# Mutating a nanobody against a Salinibacter acetyltransferase

A phenylalanine sits on a loop of the target, a GCN5-related N-acetyltransferase from Salinibacter, with a histidine beside it and helices nearby. Our binder is a nanobody modelled against this patch. Every structure and outcome here comes from computational prediction, and none has been confirmed by experiment.

Target sequence: MTRQELNDEIEHLAKEVLPERAQQENYPVHFDHCFLRIAYDATVGGKWDESIDRPFKDNASTDQLETAKQRLEQMVEDPDLCHRLNEKSLEYR

Starting nanobody: QVQLQESGGGLVQPGGSLRLSCAASGTTSSINEMGWYRQAPGKERELVASIEIYDLTYYAESVEGRFTISRDNVKNTLYLQMNSLKPEDTAMYYCRDGRSRSWGQGTQVTVSS

Backbone model:
């Protein structure tokens, strides 16, 4: 997938899919930027903007964008994973 | 059934300051995830700042360093301290509860040039 296609899918997952799922299931956050924080931190294994310049979409590698997309997709299907990844994300900060 | 009431808007000169308040009712004993949005005429509503559990904050780049979000969990009130205001900050400001996705009625901020 191209960088643009990956970023479009990441945006769709964070702005539309996950917020809608969070109305139906017990998720730890409900805002798009919160889901992005969780996925980006999980991708780098730390506070992401300490290793990657803002914005993530322009400065992450294509492999990192693919990993971030996969984390968002996994969180759609697994609210408990979202809780665990959010706890780790909060610990980095 | 969360009800949100904004206040604190007004007319201010460039470089001035305002403090917005959002009183929440119908919630549990604490506010965990809330944000401030704004909408200028002819533009889409945009996120300005948010606050989560453990006081983790987020700011849009356009306001970072000038605006400060905070909350008082005893009063169930969200605040937005806005310093160094610019004409481009002119907008209707809304608070939003993340979990219920409820909006307040909005409070107008006008920064006159």
């Amino acid at each position: 997938m191209t960088r643009q296609e990956l970023n479009d899918e990441i945006e769709h997952l964070a702005k539309e899919v996950l917020p809608e799922r969070a109305q139906q299931e017990n998720y730890p956050v409900h805002f798009d930027h919160c889901f992005l924080r969780i996925a980006y931190d999980a991708t780098v294994g730390g506070k992401w903007d300490e290793s990657i310049d803002r914005p993530f979409k322009d400065n992450a590698s294509t492999d990192q964008l693919e990993t971030a997309k996969q984390r968002l997709e996994q969180m759609v299907e697994d609210p408990d994973l979202c809780h665990r990844l959010n706890e780790k994300s909060l610990e980095y900060r | 059934q969360v009800q949100l009431q904004e206040s604190g808007g007004g007319l201010v000169q460039p470089g001035g300051s305002l403090r917005l308040s959002c009183a929440a009712s119908g919630t549990t004993s604490s506010i965990n995830e809330m944000g401030w949005y704004r909408q200028a005429p002819g533009k889409e509503r945009e996120l300005v700042a948010s606050i989560e559990i453990y006081d983790l904050t987020y700011y849009a780049e356009s306001v970072e360093g000038r605006f400060t979000i905070s909350r008082d969990n005893v009063k169930n009130t969200l605040y937005l301290q806005m310093n160094s205001l610019k004409p481009e900050d002119t907008a209707m400001y809304y608070c939003r509860d993340g979990r219920s996705r409820s909006w307040g009625q909005g409070t107008q901020v006008t920064v006159s040039s």

Positions are numbered sequentially along each chain, without an antibody numbering scheme. Each variant is built on the running best, initially the starting nanobody, and mutations always belong to the binder.

## E52D

In CDR2, E52 rests against target C34 and forms a salt bridge with target R37. There is reason to expect that E52D weakens binding, so glutamate stays. Aspartate keeps the salt bridge but loses C34, probably because it is one carbon shorter.

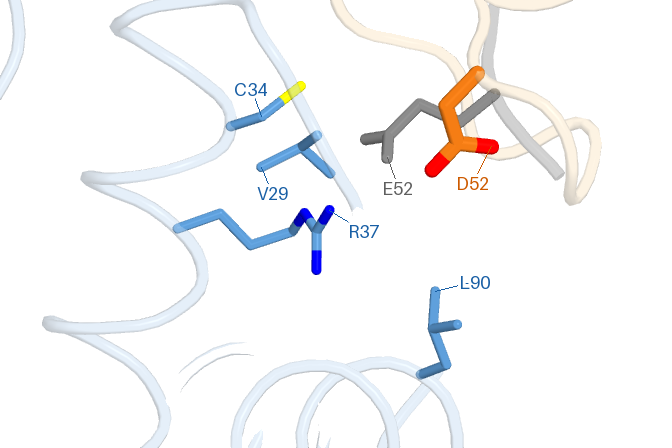
E52D near target C34 and R37, with the old side chain gray, the new one orange and target residues blue. In every panel, a dashed line is a polar contact in that particular model; the text follows the consensus of the predictions, so the two can differ.

## E33W

E33 in CDR1 lies along target V29, H30 and F31, hydrogen bonding to H30 and to the backbone of H30 and F31. If E33W goes ahead, the running best is predicted to be much the better binder. The variant has no reliable placement on the target. A bulky indole probably cannot replace a carboxylate that accepts hydrogen bonds from the loop.

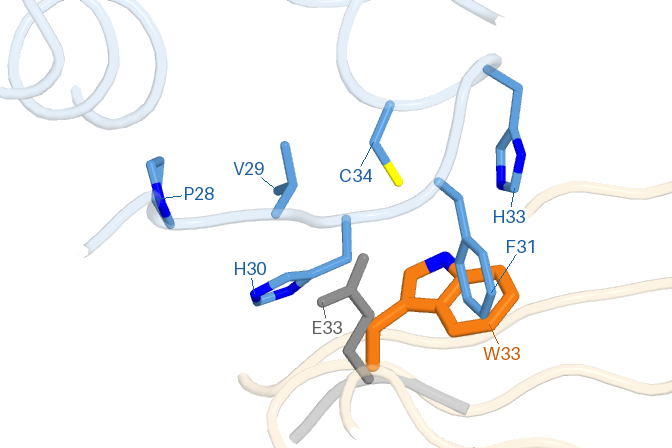
E33W, laid onto the earlier design's pose, beside target V29, H30 and F31.

## I31L and R101S

I31 in CDR1 makes no steady contact, while R101 in CDR3 leans on target Q23. The double variant is set against the running best, and its predicted binding is about the same, so neither mutation is kept. L31 also lacks a steady partner, and S101 hydrogen bonds to Q23, perhaps trading one modest contact for another.

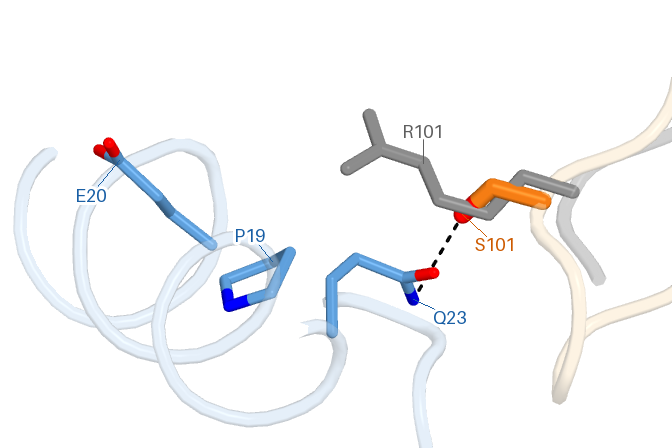
R101S near target P19, E20 and Q23.

## E33D and L56G

E33 holds the target loop, and L56 in CDR2 nestles against target R37, L90 and R93. We can expect this pair to make binding far weaker. No dependable pose emerges. Glycine removes a whole hydrophobic side chain, a plausible cost, but the two mutations cannot be separated here.

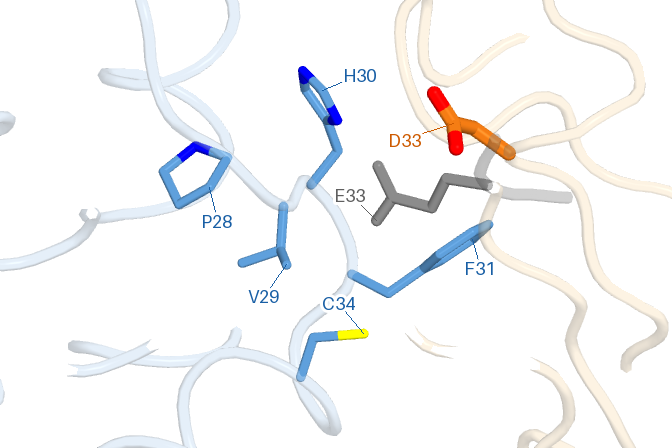
E33D beside target V29, H30 and F31.

## S50N and R101Y

S50 in CDR2 hydrogen bonds to target H33, and R101 touches target Q23. With S50N and R101Y in place, the running best remains the better binder in the prediction. The variant's position is uncertain. Asparagine could crowd H33, or tyrosine could fit poorly near Q23.

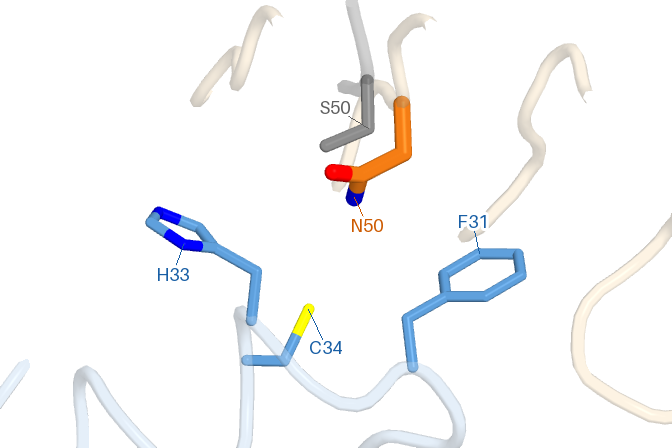
S50N near target F31, H33 and C34.

## G98R

G98 in CDR3 only grazes target H30 and F31. Set against the running best, G98R shows far inferior predicted binding. It settles into no clear pose, suggesting that a long side chain has no room here.

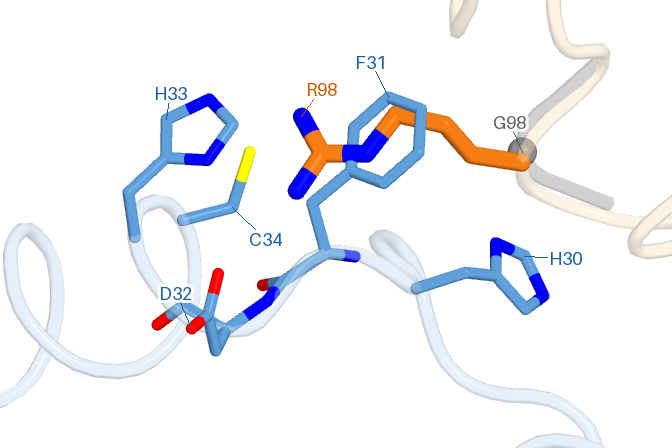
G98R, laid onto the earlier design's pose, near target H30, F31 and D32.

## G98T

The same glycine, at the edge of target H30 and F31, now becomes threonine. There is reason to expect much weaker binding. Again the complex cannot be modelled with confidence. Since a small, neutral residue also fares badly, CDR3 may need glycine's minimal size or its backbone freedom.

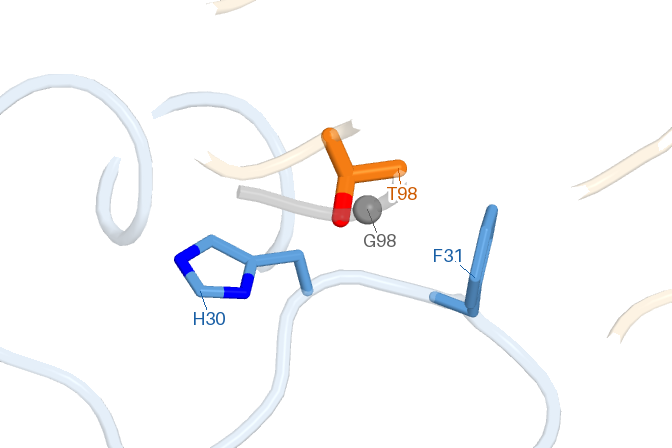
G98T beside target H30 and F31.

## G35I and L56Y

G35 in CDR1 brushes target F31, and L56 lies against target R37, L90 and R93. If both mutations go ahead, the running best is roughly matched in predicted binding, and it stays in place.

I35 presses on F31, Y56 keeps leucine's partners and hydrogen bonds to R93, and the backbone of binder G98 bonds to target Q23. However, binder E33 loses its bond to the F31 backbone, and binder E52 leaves target C34. Gains and losses seem to cancel.

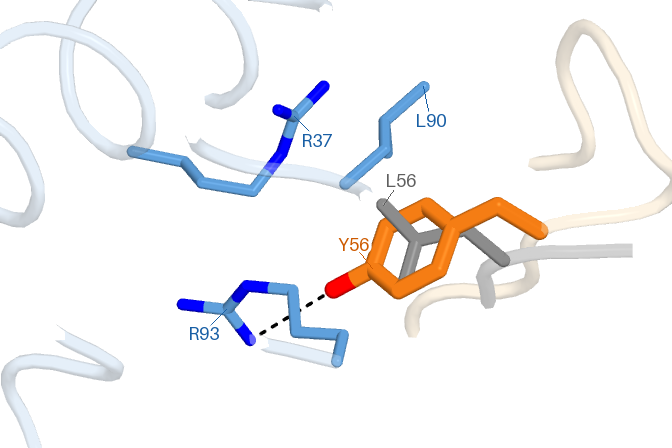
L56Y among target R37, L90 and R93.

## Y54R

Y54 in CDR2 rests on target L90. Compared with the running best, Y54R has far superior predicted binding, and it becomes the new running best. Arginine forms a salt bridge with target E87, on the same helix as L90. Pairing with that negative charge, which tyrosine cannot do, is the likely source of the gain.

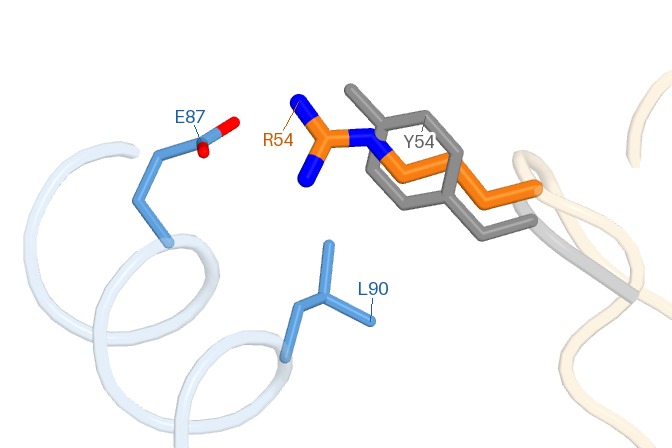
Y54R beside target E87 and L90.

## E33K and L56I

E33 hydrogen bonds to the target's H30 and F31, while L56 supplies packing around target R37. There is reason to expect that this pair greatly weakens binding. No trustworthy pose is found. Lysine cannot accept hydrogen bonds as glutamate does, though isoleucine's different branching may also contribute.

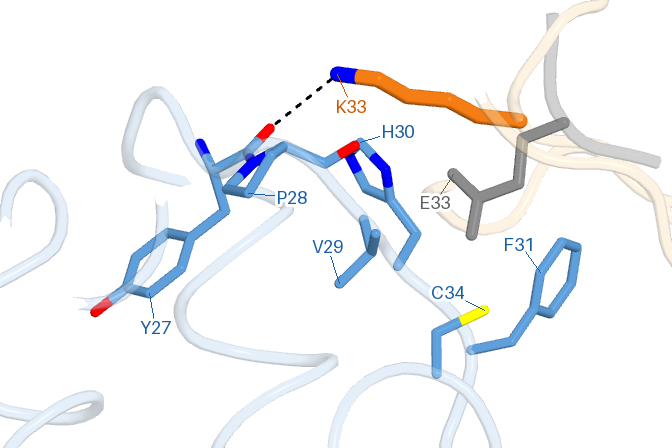
E33K beside target V29, H30 and F31.

## E52D and R101G

In the running best, E52 pairs with target R37, and R101 pairs with target E20 while touching Q23. Should both mutations go ahead, the running best is predicted to bind far better than the variant.

D52 has no steady contact, and G101 hardly reaches Q23. Binder S50 gains target F31, but binder I53 and L56 lose target L90 and R93, respectively. Losing salt bridges from both CDR2 and CDR3 probably explains the drop.

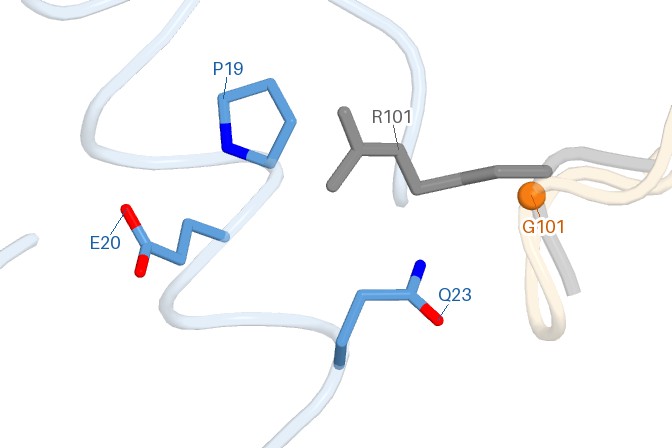
R101G near target P19, E20 and Q23.

## D55G and R99L

D55 in CDR2 has no steady partner. R99 in CDR3 lies against target H30, and its backbone hydrogen bonds to target Q23. Set against the running best, this variant is superior in predicted binding, and both mutations carry forward.

G55 stays free of steady contacts, L99 keeps H30 without the Q23 bond, and binder I53 loses target L90. These contacts do not explain the gain, and neither mutation can be credited alone.

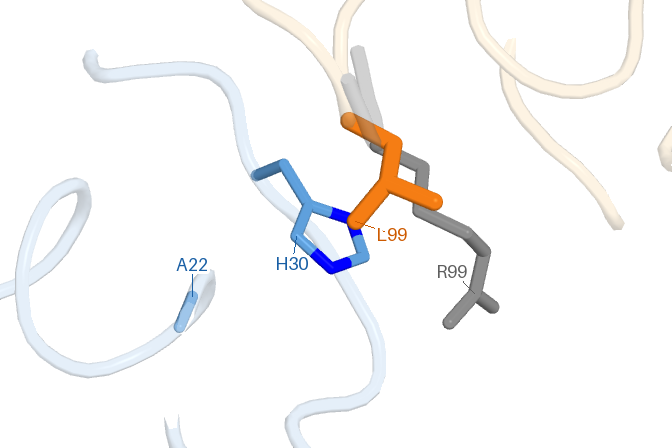
R99L near target A22 and H30.

## E33D and I53R

E33 still grips target V29, H30 and F31, while I53 in CDR2 just skims target P28. There is reason to expect that this pair strengthens binding, and it joins the running best.

D33 keeps its hydrogen bonds to H30 and its packing with F31, but gives up V29 and the F31 backbone bond. R53 finds no steady partner, and binder L56 loses target R93. In CDR3, the backbones of L99 and S100 now bond to target Q23, and R101 meets target P19. A slight reseating of the nanobody may be responsible, driven by either mutation. Aspartate is evidently tolerated at 33, which casts suspicion on L56G in the earlier pairing.

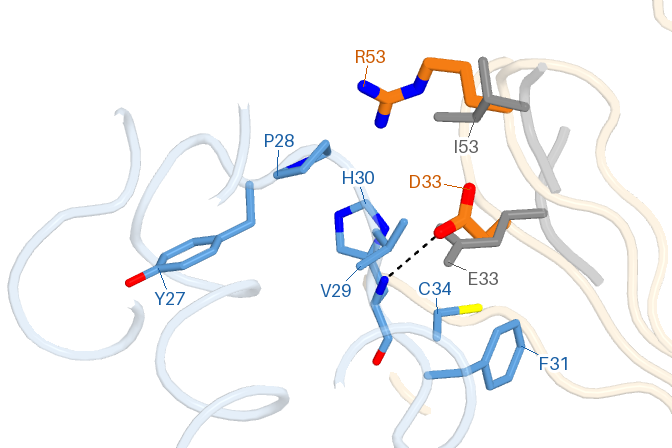
E33D and I53R near target P28, V29, H30 and F31.

## G35L and E52D

G35 lightly touches target F31, and E52 engages target C34 and R37. If these mutations go ahead, the running best is expected to be the better binder by a wide margin. The variant lacks a convincing pose. E52D was already unfavorable alone, and leucine may add crowding, although isoleucine was accommodated at 35 alongside L56Y.

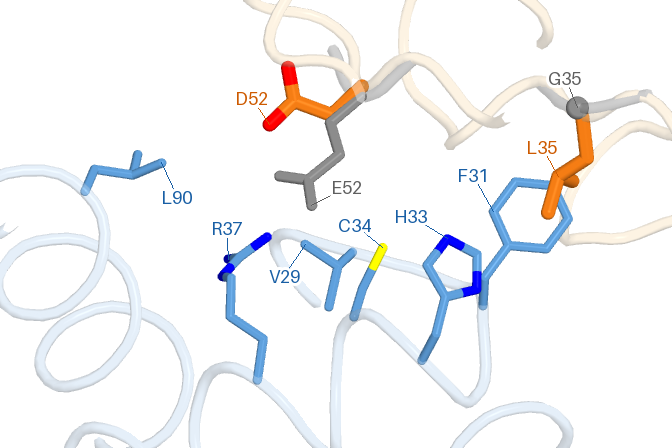
E52D and G35L, laid onto the earlier design's pose, near target F31, C34 and R37.

## R96D and S100D

In CDR3, R96 lies against target F31, and the S100 backbone bonds to target Q23. Measured against the running best in the model, the variant's predicted binding is far inferior.

Both aspartates make only glancing contact. Binder D33 and S50 gain target V29 and F31, respectively, but binder Y37, L99 and R101 lose target F31, H30 and P19. Aspartate probably cannot cover the F31 ring as arginine does, and added negative charge may be unwelcome near target E20.

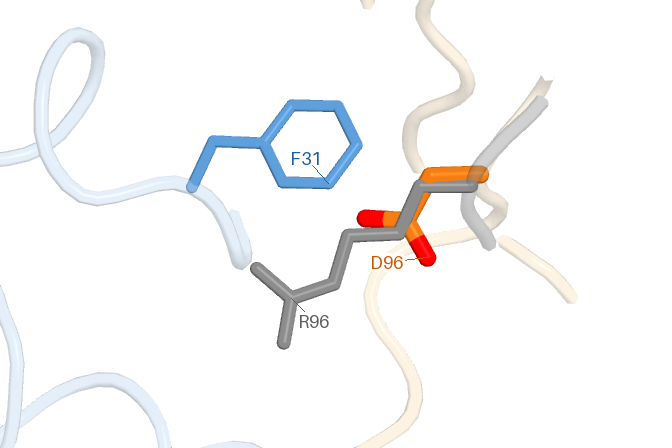
R96D beside target F31.

## R53E and S100P

R53 has no steady contact, and S100 bonds through its backbone to target Q23. We can expect this pair to leave binding about the same, so the running best stands.

E53 grazes target P28, and P100, lacking a backbone NH, only brushes Q23. The binder's backbone bond to Q23 moves from L99 to G98, with L99 now resting on Q23. Binder R101 swaps target P19 for a salt bridge with E20, and binder Y37 loses target F31. CDR3 appears to compensate by rearranging, and charge at 53 seems to matter little.

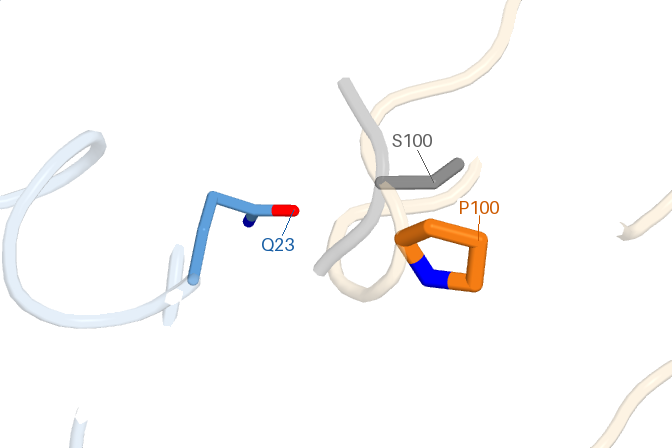
S100P beside target Q23.

## E52R and L56I

E52 touches target C34 and pairs with target R37, while L56 sits against target R37 and L90. With both mutations made, the running best is predicted to bind much better than the variant. No stable placement emerges. Arginine at 52 would face the like charge of R37, a likely penalty, though L56I may share the blame.

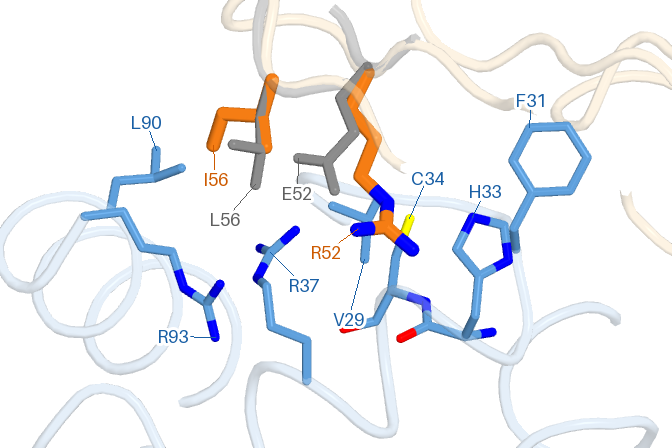
E52R and L56I, laid onto the earlier design's pose, near target C34, R37 and L90.

## L56V and G98D

L56 contacts target R37 and L90, and G98 skirts target H30 and F31. Set against the running best, this variant has far inferior predicted binding. Its pose is unresolved. The result fits the other replacements of G98, so valine's own effect remains unknown.

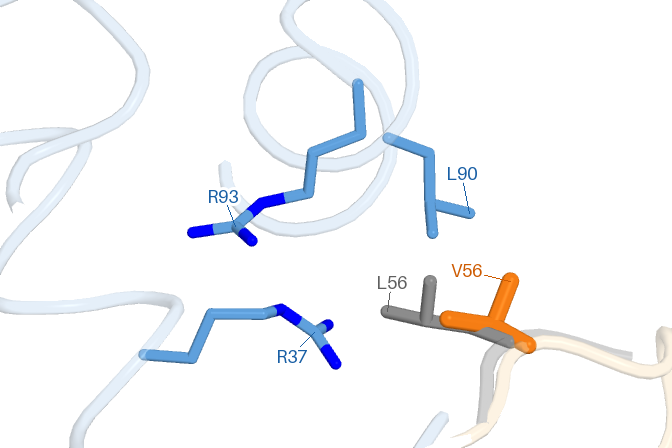
L56V, laid onto the earlier design's pose, near target R37, L90 and R93.

## The resulting design

The best design overall carries E33D, I53R, Y54R, D55G and R99L. It is predicted to bind far better than the starting nanobody, with a confidently modelled interface.

Final sequence: QVQLQESGGGLVQPGGSLRLSCAASGTTSSINDMGWYRQAPGKERELVASIERRGLTYYAESVEGRFTISRDNVKNTLYLQMNSLKPEDTAMYYCRDGLSRSWGQGTQVTVSS

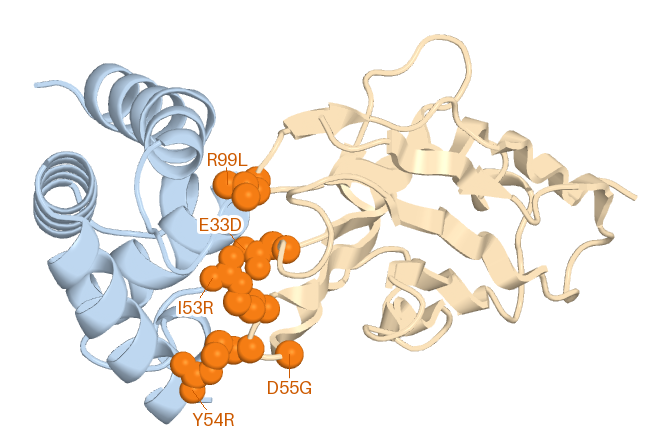
The whole final complex, with the target pale blue, the binder pale orange and side chains that differ from the start as orange spheres.

## What this target wants from a binder

At the target loop, the predictions favor an acidic residue at binder position 33 to hydrogen bond with H30, and binder Y37 and R96 to surround F31. Beside target H33, they favor keeping the binder's small hydroxyl at S50 and the packing of L47 and Y58.

Along the helices, they favor complementary charges with enough reach: binder E52 for target R37, and binder R54 for target E87, the clearest single gain. Binder position 56 appears to suit leucine or tyrosine against target R37 and L90, although it was never changed alone. In CDR3, the favored design keeps G98, places L99 on target H30, and meets target Q23 through backbone hydrogen bonds and R101.

The predictions argue against replacing binder G98, shortening E52 or putting tryptophan at 33. Reversing the charge at 33, 52 or 96, and shrinking or reshaping L56 to glycine, valine or isoleucine, also look risky, though that evidence comes only from paired mutations.